# Mutations at the interface of a minibinder with UPF0146 protein ENG52_03800

The target was UPF0146 protein ENG52_03800 from Nitrososphaerota, or possibly one domain of it.

Target sequence: MSGGEGRKTGRSTGLQNSTKPPKYFREIAECVSRRYASAGKIVEVGVGRSPYTILLLRELLPGAELTAVDVDEEAVEELRKMGLKAFVDDLTSPSLEIYEGADLIYSIRPPFELIPNIASLGARVGSDVLIAPLSEDAHLSDLSGWKMLRLGEAAVYILEKPYNLSYK

Starting minibinder sequence: GVEEFLRAILENVDIDKLREQYREYAKLGEEEAYRKFMFYAQQVMFFIAAERGLDHLKFGPALRELIESIIEIFRRELRR

This is the structural model for those sequences.
């Protein structure tokens, strides 16, 4: 919650007790939790002020190291207040140490201009990559390596290692 | 500057692969081909830029203009 007043009745699990996480974010979390059940480290990039999926993953994958990343310092501070391991980073010039050892790097509704940066980052550190695109017009499956998964309301695109990012 | 950026992209892009992809999209009609190819080509060129540390966010508008020029070339080729 972006600084809005929460309820004081705190008997529910997590920050989503007054409303369920939007179905879109929940479907992504369920997909990730099933496919990466054994992952040691998962990173969400571009979390912004919508940490629904990573918070669900904290519950679904309690053994995984979950890291949140955003370029917005204020967004990162709010994520840290929620108890998330969070870093400020610019995907156009990423600090690779943040991502080392990741089994998955994922992003929900990233700017389409940054999708190649996220893919390049995954290739550099040897991680799978998952993108839930902003628009249905994101035809990532036409690009080498991307596979589409339909998750009810959500469509996501995955680069599973080994993959070759030969977009040429 | 912008000229150096565009030159770096063009030196690394496989124009024959772009042509092939445009021709596949063109089967769907010109309007659909424009939309799909614009996205496809932008992703290809953004990746080339990302791999080389080039600022494709800054030069995005110029890259879009380049892709529009490529589309016009490919449209002309199909009309022959």
């Amino acid at each position: 919650m972006s600084g809005g007043e929460g309820r004081k009745t705190g008997r529910s699990t997590g920050l989503q007790n007054s409303t369920k996480p939007p179905k879109y974010f929940r479907e992504i979390a369920e997909c990730v939790s099933r496919r990466y059940a054994s992952a040691g480290k998962i990173v969400e990039v571009g979390v912004g002020r919508s940490p629904y999926t990573i918070l669900l993953l904290r519950e679904l994958l309690p053994g995984a190291e979950l890291t949140a990343v955003d370029v917005d310092e204020e967004a990162v501070e709010e994520l840290r207040k929620m108890g998330l391991k969070a870093f400020v980073d610019d995907l156009t010039s990423p600090s690779l140490e943040i991502y080392e050892g990741a089994d998955l790097i994922y992003s929900i509704r990233p700017p389409f201009e940054l999708i190649p940066n996220i893919a390049s980052l995954g290739a550099r550190v040897g991680s799978d990559v998952l993108i839930a695109p902003l628009s249905e017009d994101a035809h990532l499956s036409d690009l080498s390596g991307w596979k589409m998964l339909r998750l009810g309301e959500a469509a996501v695109y995955i680069l599973e290692k080994p993959y070759n990012l030969s977009y040429k | 500057g912008v000229e150096e950026f565009l030159r770096a992209i063009l030196e690394n892009v496989d124009i024959d692969k772009l042509r092939e992809q445009y021709r596949e999209y063109a089967k769907l009609g010109e309007e659909e081909a424009y939309r799909k190819f614009m996205f496809y080509a932008q992703q290809v060129m953004f990746f080339i830029a990302a791999e080389r540390g080039l600022d494709h966010l800054k030069f995005g508008p110029a890259l879009r203009e380049l892709i529009e020029s490529i589309i016009e070339i490919f449209r002309r080729e199909l009309r022959r």

All structures, and whether each mutation helped or hurt binding, were predicted by computation and were not checked experimentally.

## Binder helix 3 and its neighbors around target F112 to N117

The first design changed F to D at binder position 46 and ranked far below the starting sequence, which served as the initial template. F46, on helix 3, had rested against target F112, E113 and P116, whereas the mutant could not be placed on the target with confidence. Aspartate offers little nonpolar surface and would bring a negative charge close to target E113, either of which may have contributed.

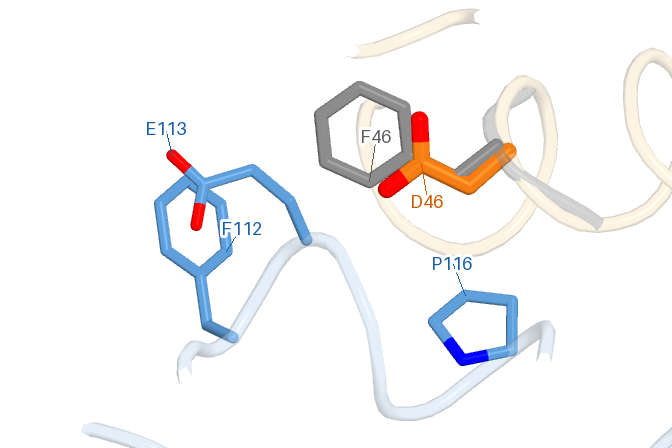
F to D at position 46 is overlaid on the template's pose beside target F112, E113 and P116, with the old side chain gray, the new one orange and target residues blue. Here and below, any dashes link polar atoms that lie close in one sampled model; the description keeps to bonds found in a majority of the models.

Combining K to F at position 17 with Q to F at position 43 was predicted to impair binding severely. Binder K17, on helix 2, had only grazed target S166, Y167 and K168. Binder Q43, on helix 3, had hydrogen-bonded to the backbone of target F112 and lain against P116 and L143. No reliable complex emerged for the double mutant. A rigid ring may have fitted poorly where the flexible glutamine had been, although the effects of the two mutations could not be separated.

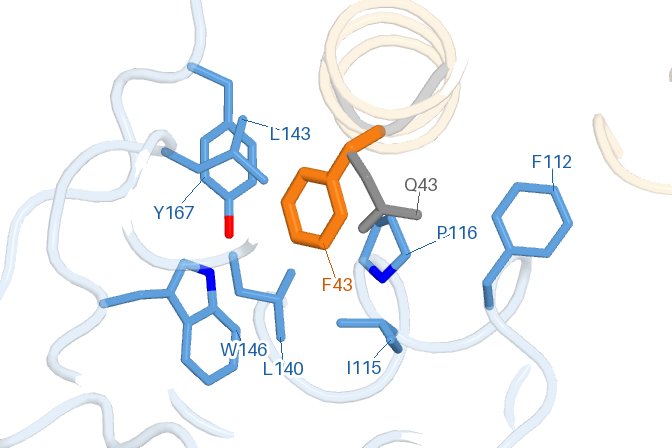
Q to F at position 43 is overlaid on the template's pose among target F112, I115, P116, L140, L143, W146 and Y167.

The calculation strongly disfavored A to D at position 50. This small helix 3 residue had touched target N117, and with aspartate in its place the binding mode became uncertain. A carboxylate held so close to the target helix would probably lose water without gaining a compensating partner.

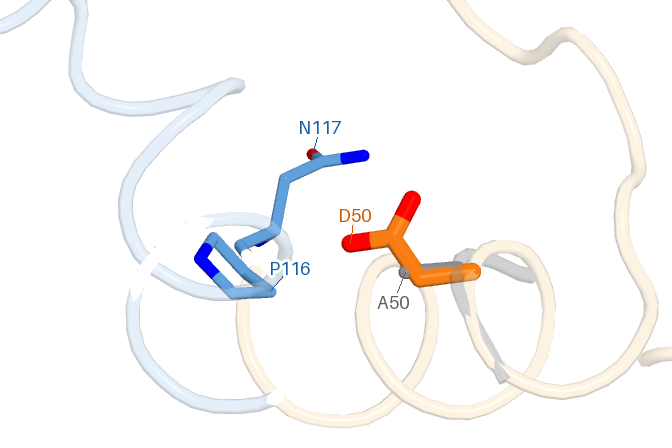
A to D at position 50 is overlaid on the template's pose next to target P116 and N117.

A design with H to L at position 56, in the loop after helix 3, was expected to be a much weaker binder. H56 had lain against target E113 and formed hydrogen bonds with the E113 backbone and with N117. A leucine side chain can form neither bond, which may explain why no dependable placement was found. The starting sequence remained the template.

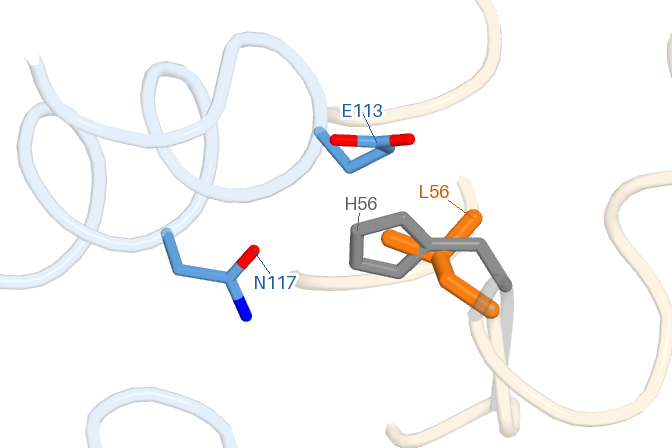
H to L at position 56 is overlaid on the template's pose with target E113 and N117.

## The nonpolar surface around target P116 and L143

V to I at position 44, on helix 3, was predicted to improve binding. Valine had contacted target Y167, whereas isoleucine reached target L143, and binder F47 gained a contact with target A119. The extra carbon plausibly let the side chain meet the nonpolar surface more fully while keeping a branched, aliphatic shape. This design became the template.

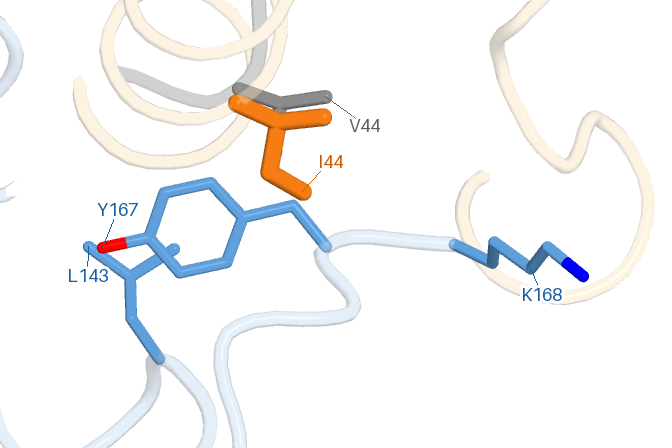
V to I at position 44 is shown with target L143, Y167 and K168.

On that background, F to R at position 46 ranked far lower and was not kept. The phenylalanine had covered target F112, E113 and P116, and the arginine design yielded no trustworthy arrangement from which to read new contacts. Although arginine could in principle pair with target E113, this template may have depended on the ring's packing against target F112.

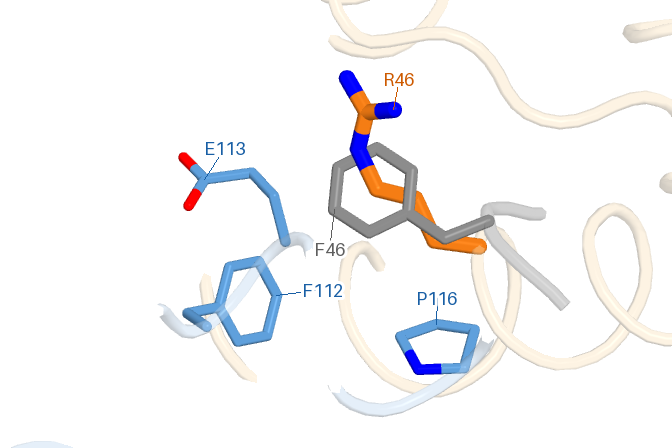
F to R at position 46 is shown with target F112, E113 and P116.

A to K at position 50 was predicted to be very harmful. In the template, binder A50 touched target N117 and its backbone hydrogen-bonded to target R124, but the lysine design could not be positioned reliably. With both aspartate and lysine disfavored, the likely problem was a charged group in a closely packed site, whatever its sign.

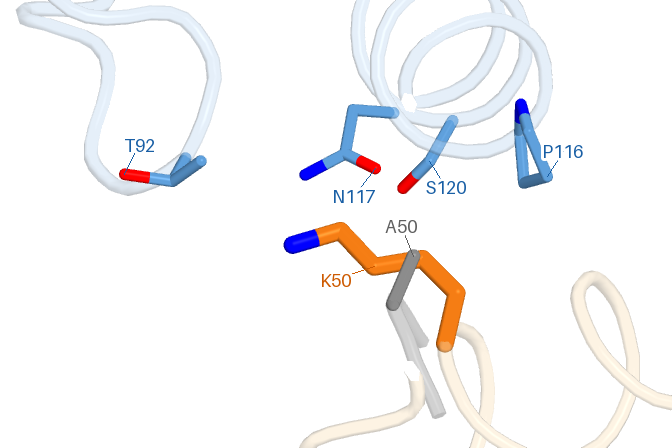
A to K at position 50 is shown with target T92, P116, N117 and S120.

The calculation favored Q to M at position 43. Glutamine had hydrogen-bonded to the backbone of target F112 and touched P116 and L143. Methionine gave up that bond and settled among target F112, I115, L140 and L143. These residues are all hydrophobic, so a flexible nonpolar chain probably suited them better than an amide did.

Nearby contacts also changed. Binder R35 met target D137, binder F47 met target L143, and binder I48 met target K168. Binder F47 and E51 lost their contacts with target S120, and binder A50 no longer rested on target N117. The design, carrying M43 and I44, became the template.

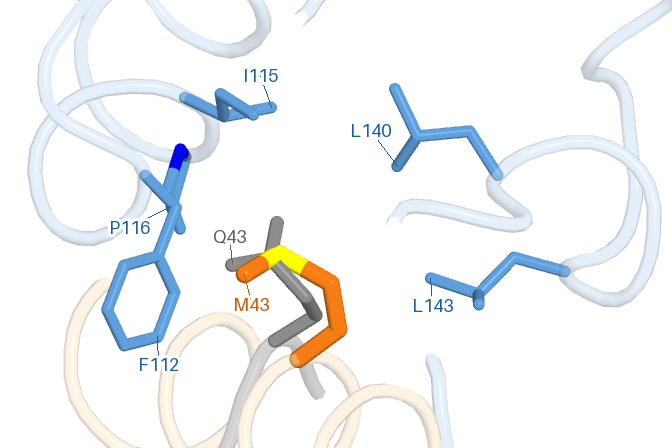
Q to M at position 43 is shown with target F112, I115, P116, L140 and L143.

The next design paired F to R at position 46 with A to V at position 50, and it ranked higher. R46 kept the phenylalanine's contacts with target E113 and P116 but not the one with F112. V50 sat against target P116, which alanine had only brushed. Binder H56 lost its hydrogen bond to the backbone of target E113.

Arginine at position 46 had been strongly disfavored on the earlier template, so its effect appeared to depend on its neighbors. Binder M43 now covered target F112 and V50 added packing at target P116, which may have made the ring dispensable. Neither mutation was tried alone on this template, so neither could be credited with the gain. Both were carried forward.

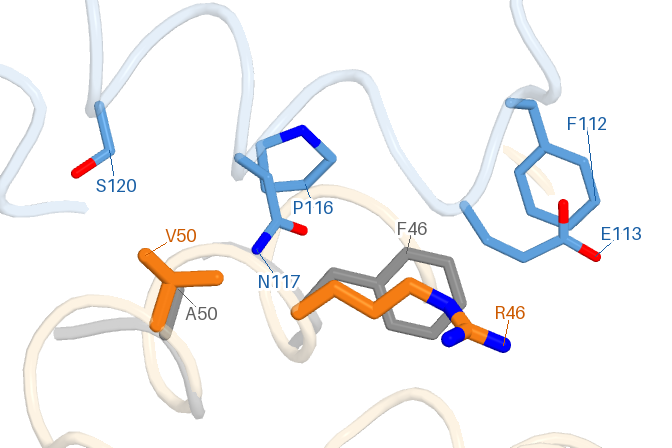
F to R at position 46 and A to V at position 50 are shown with target F112, E113, P116, N117 and S120.

## Target D142, L143 and the C-terminal loop

Y to W at position 40, together with E to Q at position 51, was predicted to impair binding. Both positions lay on helix 3. W40 retained the tyrosine's contacts with target D142 and L143 and added a hydrogen bond to the D142 backbone. Binder E51 had hydrogen-bonded to target S166 in this template, but Q51 found no lasting partner. Binder F39 gained a contact with target D137, while binder D14 and I44 lost target K168 and binder F47 lost target L143. The losses may have outweighed the gains, though the responsible mutation could not be identified. Neither was kept.

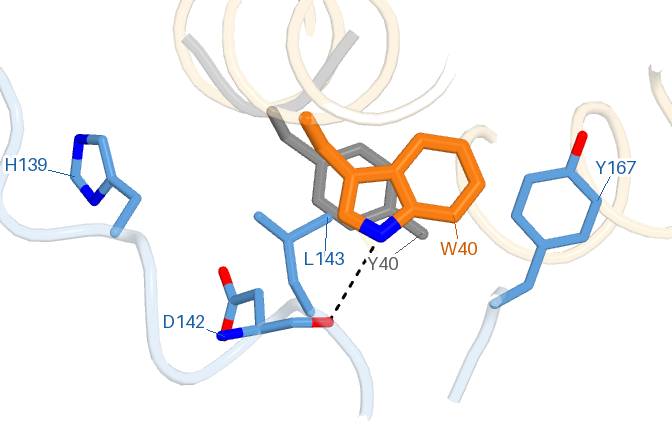
Y to W at position 40 is shown with target H139, D142, L143 and Y167.

With I to F at position 44, the design was expected to be a weaker binder. In the current template, isoleucine spanned target L143, Y167 and K168. Phenylalanine touched only Y167, and binder F47 also lost its contact with target L143. The site thus seemed to reward the shape of isoleucine more than hydrophobic bulk as such.

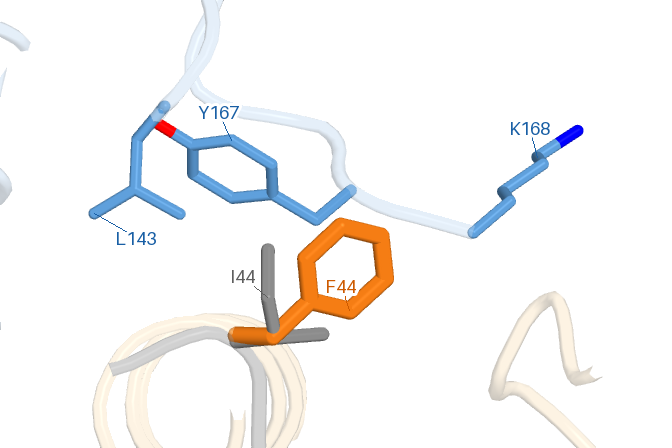
I to F at position 44 is shown with target L143, Y167 and K168.

I to Y at position 44 combined with E to K at position 51 ranked far lower. The template's packing of I44 against target L143, Y167 and K168 and its hydrogen bond from E51 to target S166 were both at stake, and no credible complex was obtained. The result agreed with a poor fit for aromatic rings at position 44, but the charge reversal at position 51 could also have been responsible.

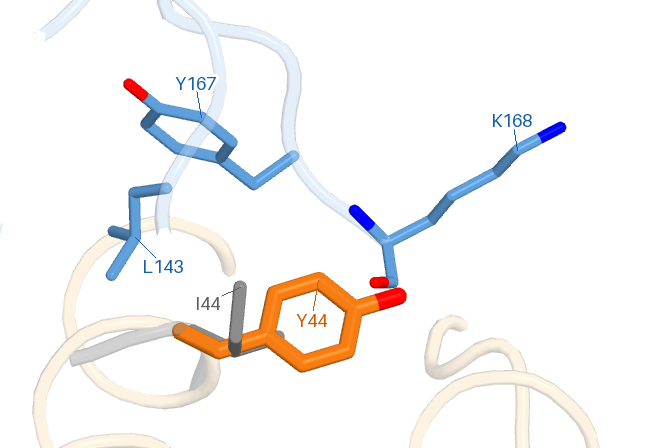
I to Y at position 44 is overlaid on the template's pose with target L143, Y167 and K168.

## The acidic edge at target D137 and D142

R to H at position 35, on helix 3, was predicted to be harmless but brought no gain. Arginine had formed a salt bridge with target D137, while the shorter histidine made no persistent contact. Salt bridges exposed to water often contribute little, which may have been the case here. The template kept R35.

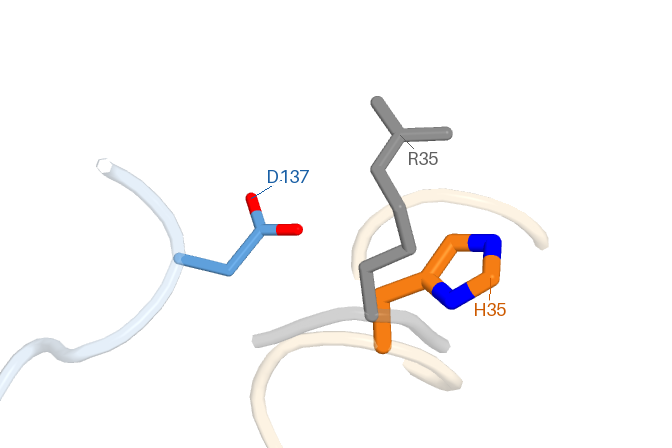
R to H at position 35 is shown with target D137.

The ranking was essentially unchanged by Y to H at position 25, on helix 2. Tyrosine had hydrogen-bonded to target D142, which histidine scarcely reached. Binder F39 gained a contact with target D137, and binder I44 lost one with target L143. The hydrogen bond appeared to be dispensable, but with no advantage to histidine, Y25 was retained.

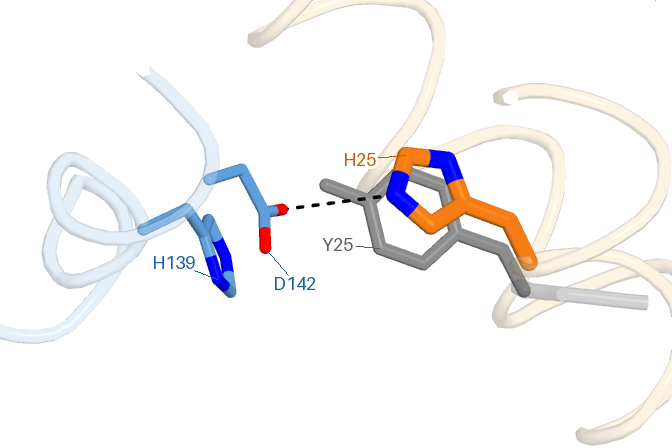
Y to H at position 25 is shown with target H139 and D142.

## Binder helix 3 and the adjoining loop opposite target E113 to S120

V to S at position 50 with L to Y at position 57 was strongly disfavored by the calculation. Serine exchanged the valine's packing against target P116 for a hydrogen bond to target S120. In the binder loop, Y57 lay against target E113 as leucine had. Contacts were also lost between binder I44 and target K168, binder F47 and target L143, and binder E51 and target S166. Removing nonpolar cover from target P116 would be consistent with the other results at position 50, although the larger tyrosine may also have disturbed the fit. The template was unchanged.

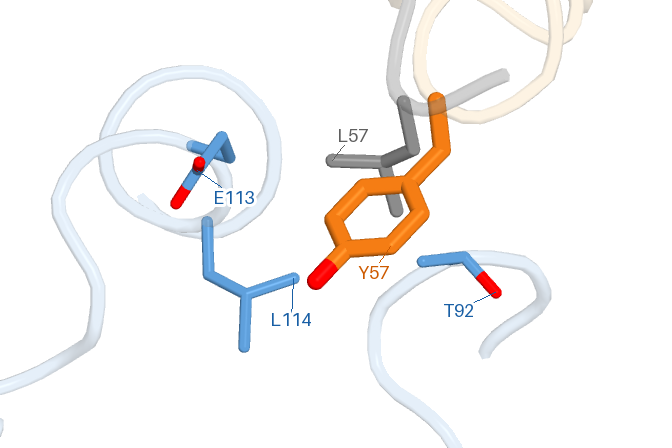
L to Y at position 57 is shown with target T92, E113 and L114.

A design with F to Y at position 47 and H to S at position 56 ranked lower. F47, on helix 3, had nested among target P116, A119, L143, L165 and Y167. The binder shifted on the target, and Y47 instead lay along target Y163, N164 and L165, hydrogen-bonding to the N164 backbone. In the loop, S56 bonded to target S120 where H56 had bonded to N117. Binder D14 and K17 picked up target Y167, while D14 left target K168 and binder Q42 and M43 both left target F112. The added hydroxyl may have been unsuited to the nonpolar site, or the shorter serine may have released the loop. Neither mutation was kept.

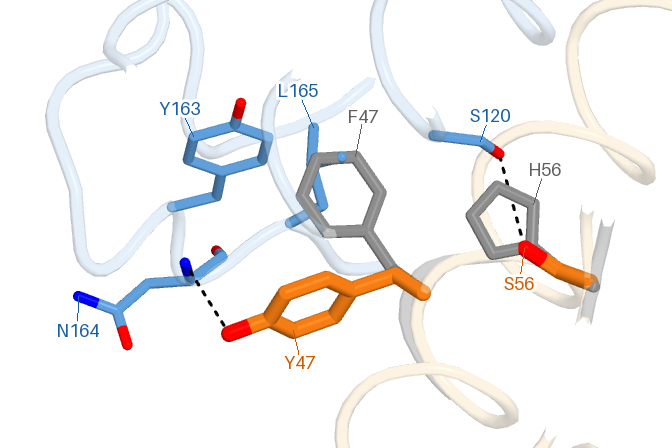
F to Y at position 47 and H to S at position 56 are shown with target S120, Y163, N164 and L165, with the template binder overlaid on the new pose.

## The interface as a whole

The best design carried Q to M at position 43, V to I at position 44, F to R at position 46 and A to V at position 50. It ranked far higher than the starting sequence, and its interface was predicted with confidence.

Final minibinder sequence: GVEEFLRAILENVDIDKLREQYREYAKLGEEEAYRKFMFYAQMIMRFIAVERGLDHLKFGPALRELIESIIEIFRRELRR

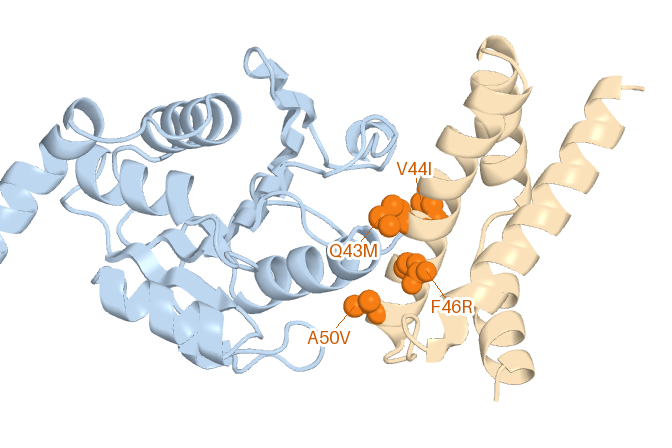
The whole final complex is shown with the target pale blue, the binder pale orange and the side chains that differ from the start as orange spheres.

The predictions favored a binder with a nonpolar helix face over target F112, I115, P116, L140 and L143. That face held flexible methionine at position 43, branched isoleucine at 44 and a small nonpolar residue at 50, alongside broad contacts from F47 and from F39, which was never varied. Position 46 accepted phenylalanine, while arginine was favored only in the company of M43 and V50. The best design also kept hydrogen bonds from binder H56 to target N117 and from binder E51 to target S166, whereas the polar contacts of binder Y25 and R35 appeared to matter little.

The predictions argued against aspartate at position 46, a charge of either sign at 50, an aromatic ring at 44 and leucine at 56. More tentatively, because they were tried only in pairs, they also disfavored phenylalanine at 43, tyrosine at 47, serine at 50 and replacement of E51. Overall, they favored nonpolar side chains matched to the shape of this surface over larger rings or added hydrogen bonds.